User: The target is a TfoX N-terminal domain-containing protein from Ktedonobacterales.

Target sequence: MALTEKQQQILIQVEQAAQFYPHLEITFRKMFGGGMIYNAGRPIGSLTKQGLSLKLNADDRDLLLQEPGAEPLQHDGEAPSKQYVIVPEQISAEPEQLGPWLERSVSYVLTIPVKPRKKR

Starting nanobody, numbered sequentially: QVQLVESGGGLVQAGGSLRLSCAASGSTFSTLDFGWYRQAPGKERELVAAIWVEISYLYYADSVKGRFTISRDNAKNTVYLQMNSLKPEDTAVYYCAAYTPSLNKFYWGQGTQVTVSS

Structure prediction before any mutation:
């Protein structure tokens, strides 16, 4: 399924925001009905019908949730996410506003232990 | 290698129900993301429903929302598509797909036919 025009625009803003932080290795993987945003193979965000979300630690999650329009990522029949927060349009539409949030997400994910993969 | 086997298709009258099953093997089931696709004759394959692990995401196409429910049973390594209030336009081959985020790979089942008569 192809991304919507709005989703494609959000990806452009993410790419432009990432240019302010040359150490980031941002990639997007299209999935069933949207996609996931990764940094160096680790998930940092999602792109769904609800727009852009970012995986954040508790302090940064609480900080972003103070912005008008921000809310925990929540899908039908599920509890609100404890880590993923929907990024409101006033931030996601401005690369200079979005960039610091990408950095916070990446910094958080780098603190999460990586589990070894089984090899065959 | 993830192997997917769909079952539960068949012939049903409009307004009826069917439950499709997708048995998965060959990888740790609880880490897989799943989608149900369908393809009607002469049409392109379309995503009907999906379930993602990382963000606990459930997706439904607008044409099936409220009538279809995707679910998973980790104990049985099986994903389901409960299809209620079936319409003739739901007639299609239904495919189960799995995605392994760690390998960035997609796997497909062989499909199961669903035919809804008026």
């Amino acid at each position: 399924m192809a991304l919507t025009e709005k989703q494609q625009q959000i990806l452009i803003q993410v790419e432009q925001a990432a240019q302010f932080y040359p150490h980031l290795e941002i990639t997007f993987r299209k999935m069933f009905g949207g996609g996931m945003i990764y940094n160096a193979g680790r998930p940092i965000g999602s792109l769904t019908k609800q727009g852009l979300s970012l995986k954040l630690n508790a302090d940064d999650r609480d900080l972003l949730l103070q912005e008008p329009g921000a809310e925990p990522l929540q899908h039908d029949g599920e509890a609100p996410s404890k880590q993923y927060v929907i990024v409101p349009e006033q931030i996601s539409a401005e690369p200079e506003q979005l960039g610091p949030w990408l950095e916070r997400s990446v910094s958080y994910v780098l603190t999460i232990p990586v589990k070894p993969r089984k090899k065959r | 290698q993830v192997q997917l086997v769909e079952s539960g298709g068949g012939l049903v009258q409009a307004g009826g129900s069917l439950r499709l099953s997708c048995a998965a093997s060959g990888s740790t089931f609880s880490t897989l993301d799943f989608g149900w696709y369908r393809q009607a004759p002469g049409k392109e394959r379309e995503l009907v429903a999906a379930i993602w692990v990382e963000i606990s995401y459930l997706y439904y196409a607008d044409s099936v929302k409220g009538r279809f429910t995707i679910s998973r049973d980790n104990a049985k390594n099986t994903v389901y598509l409960q299809m209620n209030s079936l319409k003739p336009e739901d007639t299609a081959v239904y495919y189960c797909a799995a995605y392994t985020p760690s390998l960035n790979k997609f796997y497909w089942g062989q499909g199961t036919q669903v035919t809804v008569s008026s």

Expert: All structures and binding effects here are computed, with nothing measured in the laboratory.

User: Binder Ile55, in CDR2, rests against target Met36, Ser46, Leu73 and Tyr84. Assume Ile55Pro is introduced. Is binding predicted to drop?

Expert: No, it is predicted to rise, making this the incumbent. Proline keeps those contacts, although binder Glu54 loses target Met36 and binder Tyr57 loses target His75. Its ring may stiffen the loop.

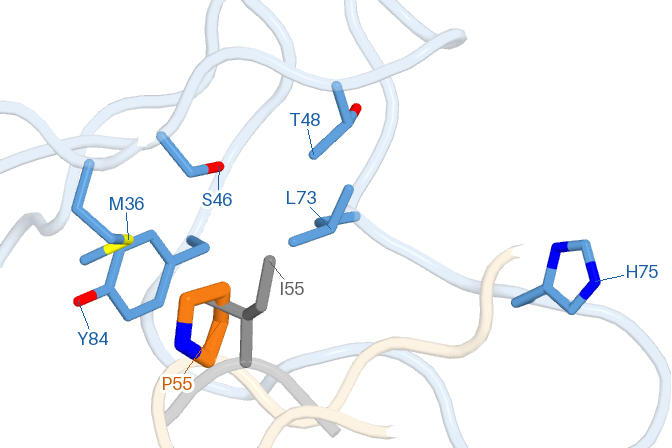
Ile55Pro near target Met36, Ser46, Leu73 and Tyr84, with the old side chain gray, the new orange and target residues blue. Each close-up shows one of several predicted models, with close polar atoms joined by dashes; the text goes by what most predictions agree on, which may be fewer bonds.

User: Pro55 now occupies that patch, and CDR3's Asn104 touches target Arg29. Is Pro55Tyr + Asn104Tyr likely to hurt the interaction?

Expert: Yes, it is predicted to hurt badly, and no reliable pose emerges. Tyrosine may be too bulky at 55, though neither mutation is isolated.

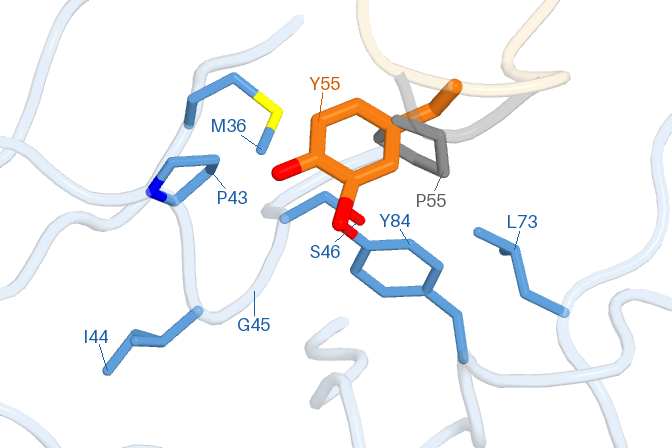
Pro55Tyr near target Met36, Ser46 and Tyr84.

User: Binder Gly35 grazes target Phe32, while CDR3's Tyr99 contacts target Met31 and Phe32. Is weaker binding predicted for Gly35Phe + Tyr99Leu?

Expert: Yes, far weaker binding is predicted, without a dependable pose. A ring replacing glycine could take the space that target Phe32 needs.

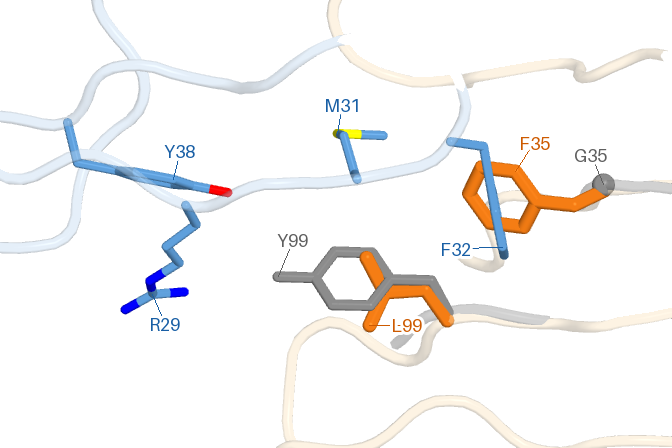
Gly35Phe + Tyr99Leu overlaid on the incumbent's pose, near target Met31 and Phe32.

User: CDR1's Asp33 touches target Met31 and Phe32, and CDR2's Leu58 touches target His75 and Glu78. Is binding impaired by Asp33Glu + Leu58Thr?

Expert: Yes, in the prediction. Glu33 keeps both contacts, while Thr58 hydrogen-bonds to target His75 but loses Glu78. A longer acid may suit the nonpolar target pair poorly.

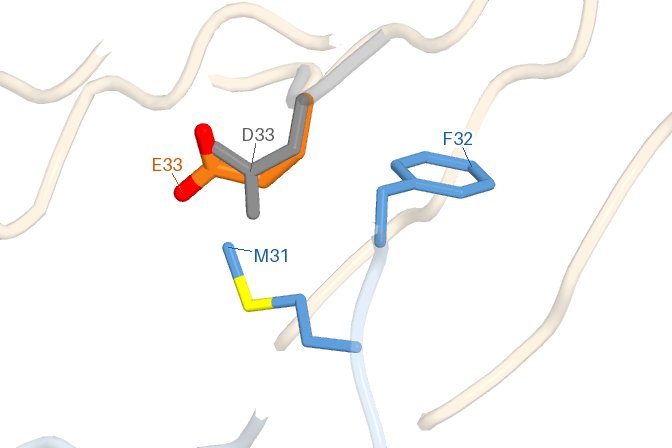
Asp33Glu beside target Met31 and Phe32.

User: CDR2's Trp52 spans target Met31, Phe32, Gly34, Gly35, Met36 and Thr48, hydrogen-bonding to Phe32's backbone. Pro55 adjoins target Tyr84. Would you expect Trp52Tyr + Pro55Ile to destabilise the complex?

Expert: Yes, severe destabilisation is predicted, with no trustworthy pose. The starting design accommodates Ile55, so suspicion falls on tyrosine covering less surface than tryptophan.

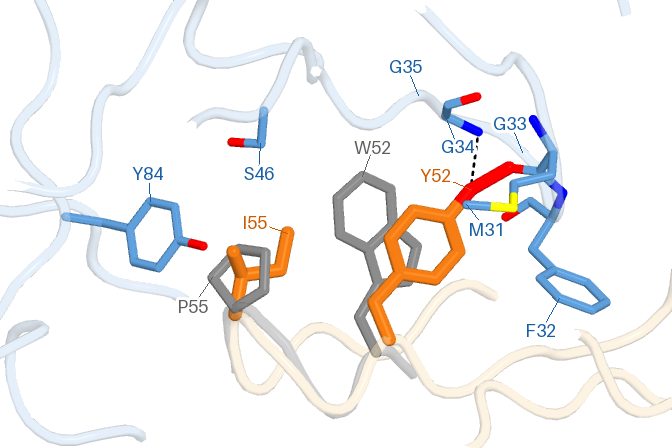
Trp52Tyr + Pro55Ile near target Met31, Phe32, Ser46 and Tyr84.

User: Binder Thr31 has no consistent contact, and its Gly35 skims target Phe32. With Thr31Ser + Gly35Leu, is binding predicted to drop?

Expert: Yes, it is predicted to drop sharply, and the pose is uncertain. Serine is a mild change, so crowding at 35 seems likelier.

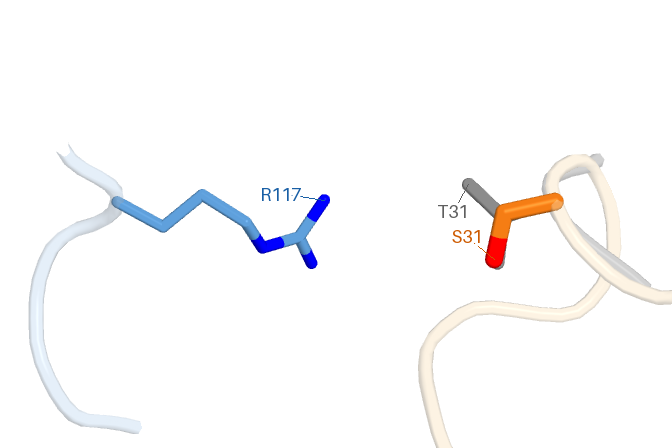
Thr31Ser overlaid on the incumbent's pose, with target Arg117.

User: Binder Asp33 and Tyr99 both touch target Met31 and Phe32. Is Asp33Glu + Tyr99Lys likely to hurt?

Expert: Yes, the predicted interaction suffers. Glu33 keeps both contacts, Lys99 keeps only Phe32, and binder Phe106 gains target Met1. Lysine may cover this nonpolar patch less well than a ring.

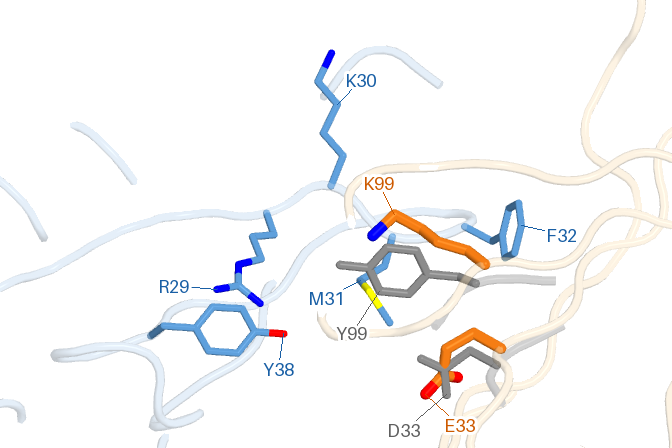
Asp33Glu + Tyr99Lys near target Met31 and Phe32.

User: CDR2's Tyr59 lies against target Gly33 and Lys49, and Tyr99 against target Met31 and Phe32. Is Tyr59Glu + Tyr99His expected to bind less well than the incumbent?

Expert: No, better binding is predicted, and this becomes the incumbent. Glu59 retains target Lys49 and His99 retains target Phe32. Binder Tyr57 gains target Leu73, while binder Asp33 loses target Met31. An acid beside lysine may help, as may a compact ring, but their effects cannot be separated.

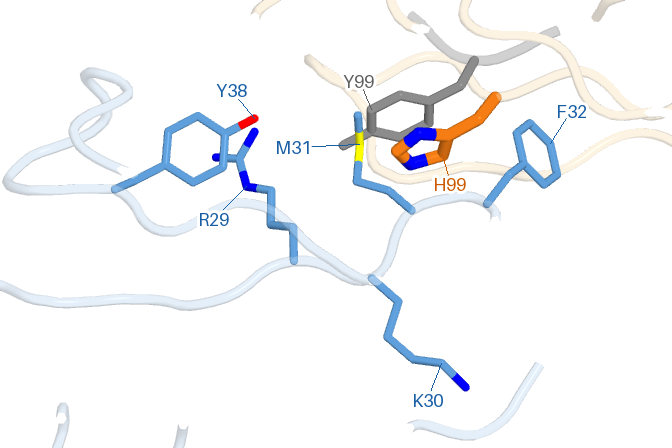
Tyr99His near target Met31 and Phe32.

User: Binder Asp33 now touches just target Phe32, and Leu58 just target His75. Is binding impaired by Asp33Ser + Leu58Lys?

Expert: No, predicted binding is preserved, and the incumbent stays. Ser33 keeps its contact. Lys58 adds a backbone hydrogen bond to target His75 and a salt bridge with Glu78, while binder His99 reaches target Met31. These additions bring no evident gain.

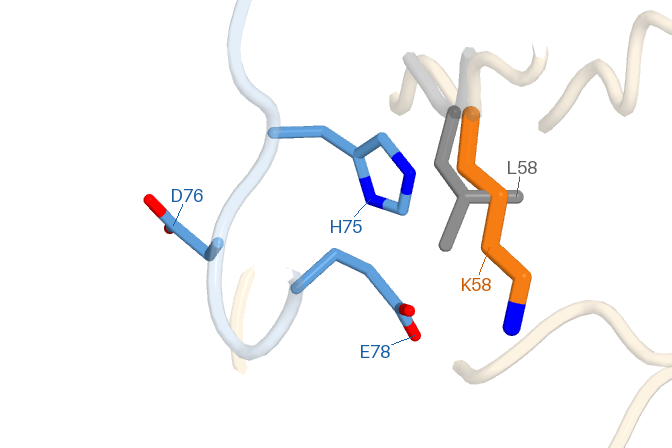
Leu58Lys near target His75, Asp76 and Glu78.

User: CDR2's Ala50 touches target Phe32, whose backbone hydrogen-bonds with binder Trp52. Would you expect Ala50Ser + Trp52Tyr to destabilise the complex?

Expert: Yes, greatly: the prediction finds no convincing pose. Trp52Tyr again looks suspect, although a hydroxyl at 50 could also be unwelcome beside a phenyl ring.

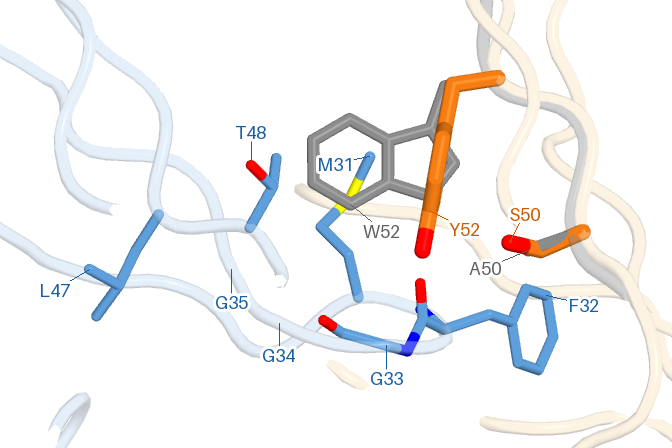
Ala50Ser + Trp52Tyr overlaid on the incumbent's pose, near target Met31, Phe32 and Thr48.

User: Binder Asp33 meets target Phe32, and Glu59 meets target Lys49. Assume Asp33Leu + Glu59His is introduced. Is binding predicted to drop?

Expert: Yes, a steep drop is predicted, with no settled pose. Branched leucine may crowd target Phe32, and histidine gives up the negative charge near Lys49.

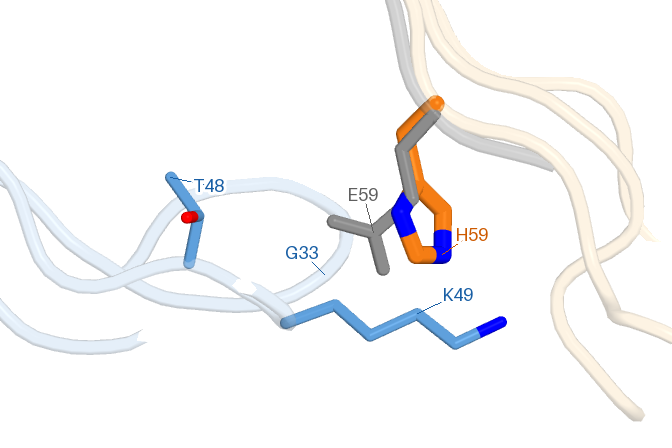
Glu59His overlaid on the incumbent's pose, near target Gly33, Thr48 and Lys49.

User: CDR2's Glu54 touches target Pro43, salt-bridges to Lys55 and hydrogen-bonds to Tyr84. Binder Asp33 borders target Phe32. Is Asp33Trp + Glu54Ile likely to hurt?

Expert: Yes, heavy damage is predicted, and the pose is unreliable. Isoleucine can make neither polar bond, and tryptophan may overfill position 33.

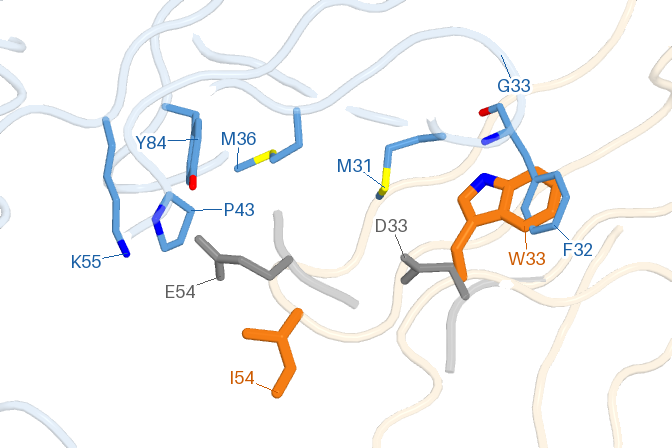
Asp33Trp + Glu54Ile overlaid on the incumbent's pose, near target Phe32, Lys55 and Tyr84.

User: Binder Glu59 contacts target Lys49, and Asn104 contacts target Arg29. Is weaker binding predicted for Glu59Ser + Asn104Tyr?

Expert: Yes, weaker binding is predicted. Tyr104 keeps target Arg29 and hydrogen-bonds to Lys30's backbone, and binder Asp33 and Phe106 gain target Met31. Ser59 makes no lasting contact, which may outweigh those gains.

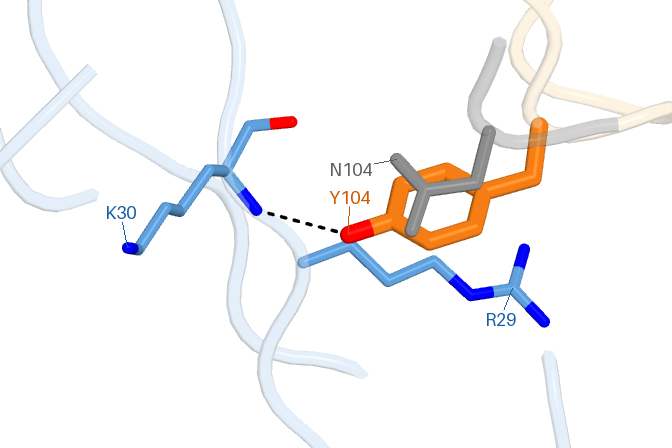
Asn104Tyr near target Arg29 and Lys30.

User: Binder Glu54 bonds to target Lys55 and Tyr84, while Ser56 brushes target His75. Is binding impaired by Glu54Asp + Ser56Ile?

Expert: Yes, it is modelled as impaired. Asp54 only grazes target Met36 and Tyr84, Ile56 still just brushes His75, and binder Pro55 loses target Ser46. Aspartate keeps the charge but seems too short for either bond.

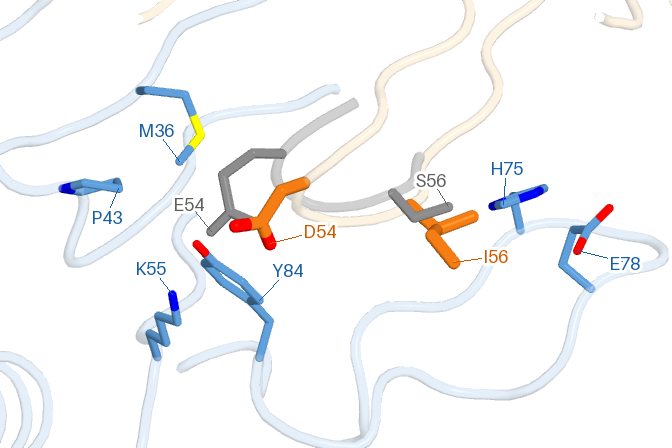
Glu54Asp + Ser56Ile near target Lys55, His75 and Tyr84.

User: Binder Gly35 skirts target Phe32, and the backbone of CDR3's Pro101 hydrogen-bonds to target Arg29. Would you expect Gly35Asn + Pro101Phe to destabilise the complex?

Expert: Yes, strong destabilisation is expected, with no credible pose. Polar and nonpolar replacements at 35 fare alike, suggesting a lack of room, though each has a companion mutation.

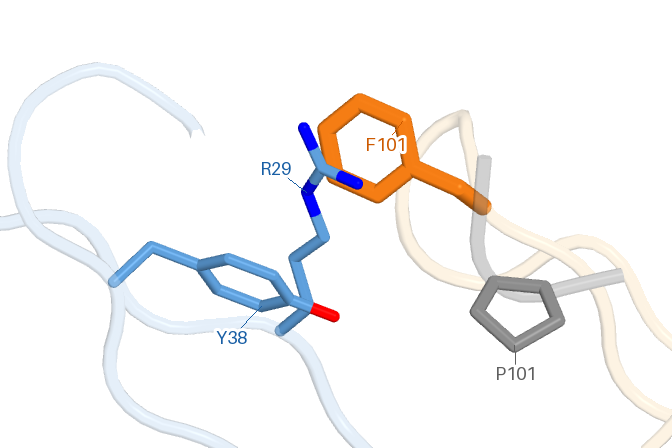
Pro101Phe overlaid on the incumbent's pose, near target Arg29 and Tyr38.

User: Binder Asp33 contacts target Phe32, and Pro101 has that bond to target Arg29. With Asp33Ser + Pro101Gln, is binding predicted to drop?

Expert: No, it is predicted to rise, giving a new incumbent. Both contacts persist, and binder Gln101, His99 and Phe106 gain target Met31. Binder Glu59 trades target Lys49 for a hydrogen bond to Gly33's backbone. Binder Trp52 loses its hydrogen bond, and Ala97 loses target Phe32. Better enclosure of target Met31 may explain the gain.

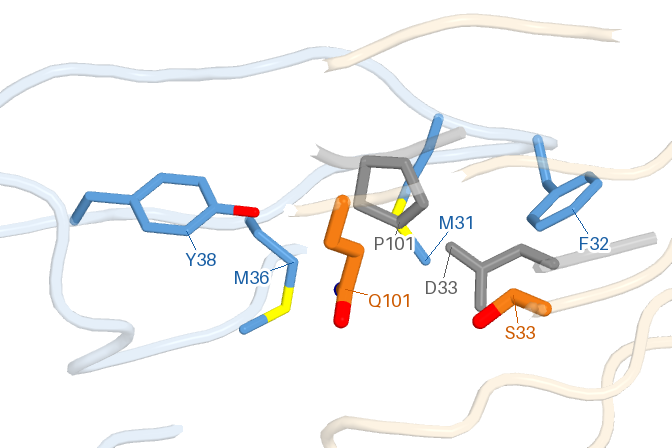
Asp33Ser + Pro101Gln near target Met31, Phe32 and Tyr38.

User: Binder Tyr57 covers target Thr48 and Leu73, and Leu58 touches target His75. Is Tyr57Leu + Leu58Glu likely to hurt?

Expert: Yes, a large loss is predicted. Leu57 shifts to target His75, and binder Glu59 loses its hydrogen bond. Glu58's backbone bonds to target His75, but its charge approaches target Glu78. Repulsion and lost packing probably both matter.

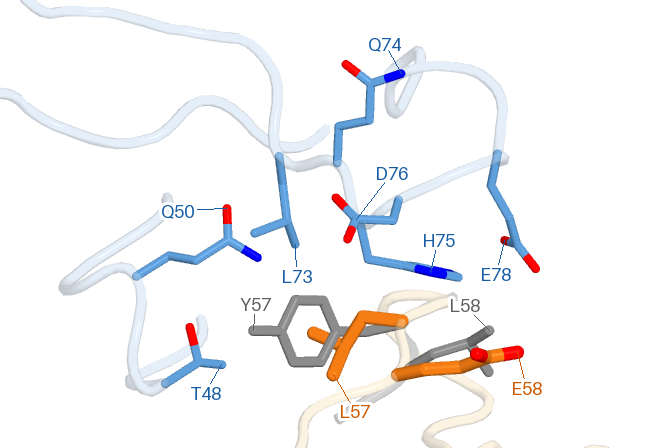
Tyr57Leu + Leu58Glu near target Thr48, Leu73, His75 and Glu78.

User: CDR3's Phe106 rests on target Met31 and Phe32. Is Phe106Ile expected to bind less well than the incumbent?

Expert: No, comparable binding is expected, and the incumbent stays. Ile106 has no persistent contact, so the ring appears dispensable.

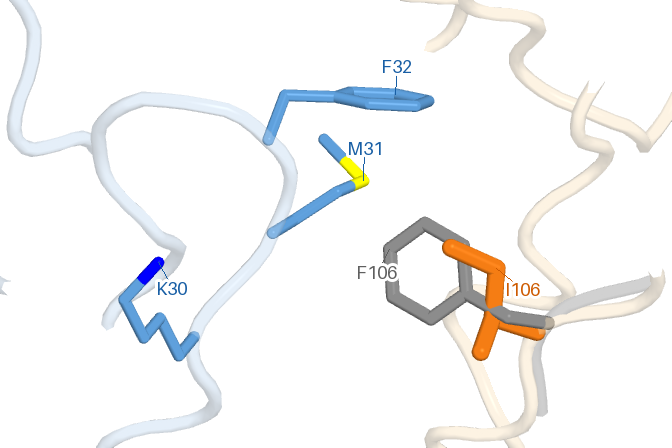
Phe106Ile near target Lys30, Met31 and Phe32.

User: Binder Ser33 touches target Phe32, which binder Phe34 scarcely reaches. Is binding impaired by Ser33Arg + Phe34Gly?

Expert: Yes, severely in the prediction, with no clear pose. Arginine may be too large, and removing Phe34 could weaken the nanobody's own core.

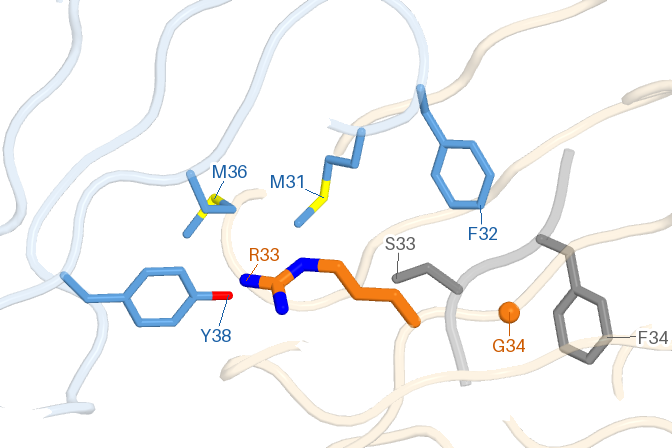
Ser33Arg + Phe34Gly near target Met31 and Phe32.

User: Which design is best overall, and what does this target want?

Expert: The best carries Asp33Ser + Ile55Pro + Tyr59Glu + Tyr99His + Pro101Gln. It has a confident modelled interface and is predicted to bind far better than the start.

Its sequence: QVQLVESGGGLVQAGGSLRLSCAASGSTFSTLSFGWYRQAPGKERELVAAIWVEPSYLEYADSVKGRFTISRDNAKNTVYLQMNSLKPEDTAVYYCAAHTQSLNKFYWGQGTQVTVSS

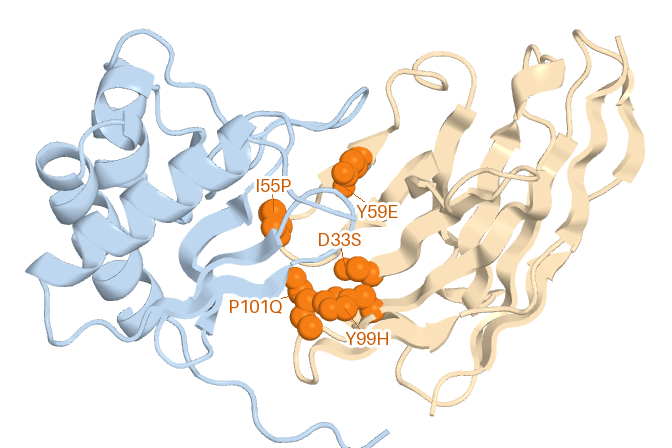
The final complex, with target pale blue, binder pale orange and mutated side chains as orange spheres.

The predictions favor enclosing target Met31 and Phe32. Binder Trp52 and His99 touch both, Tyr37, Leu47 and Ala50 meet Phe32, and Gln101 reaches Met31. Space nearby seems tight, favoring serine at binder position 33 and glycine at 35.

In CDR2, they favor Glu54 for its reach to target Lys55 and Tyr84, compact Pro55 against target Met36 and Leu73, aromatic Tyr57 over target Thr48, and Glu59 by the backbone of target Gly33. Binder Asp62 and Lys65 add salt bridges to target Lys49 and Asp76, respectively.

They disfavor bulk at binder positions 33, 35 and 55, smaller side chains at 52 and 54, and an acid at 58 facing target Glu78. Most of these lessons are inferred from paired mutations, and only Ile55Pro earns a predicted gain in isolation.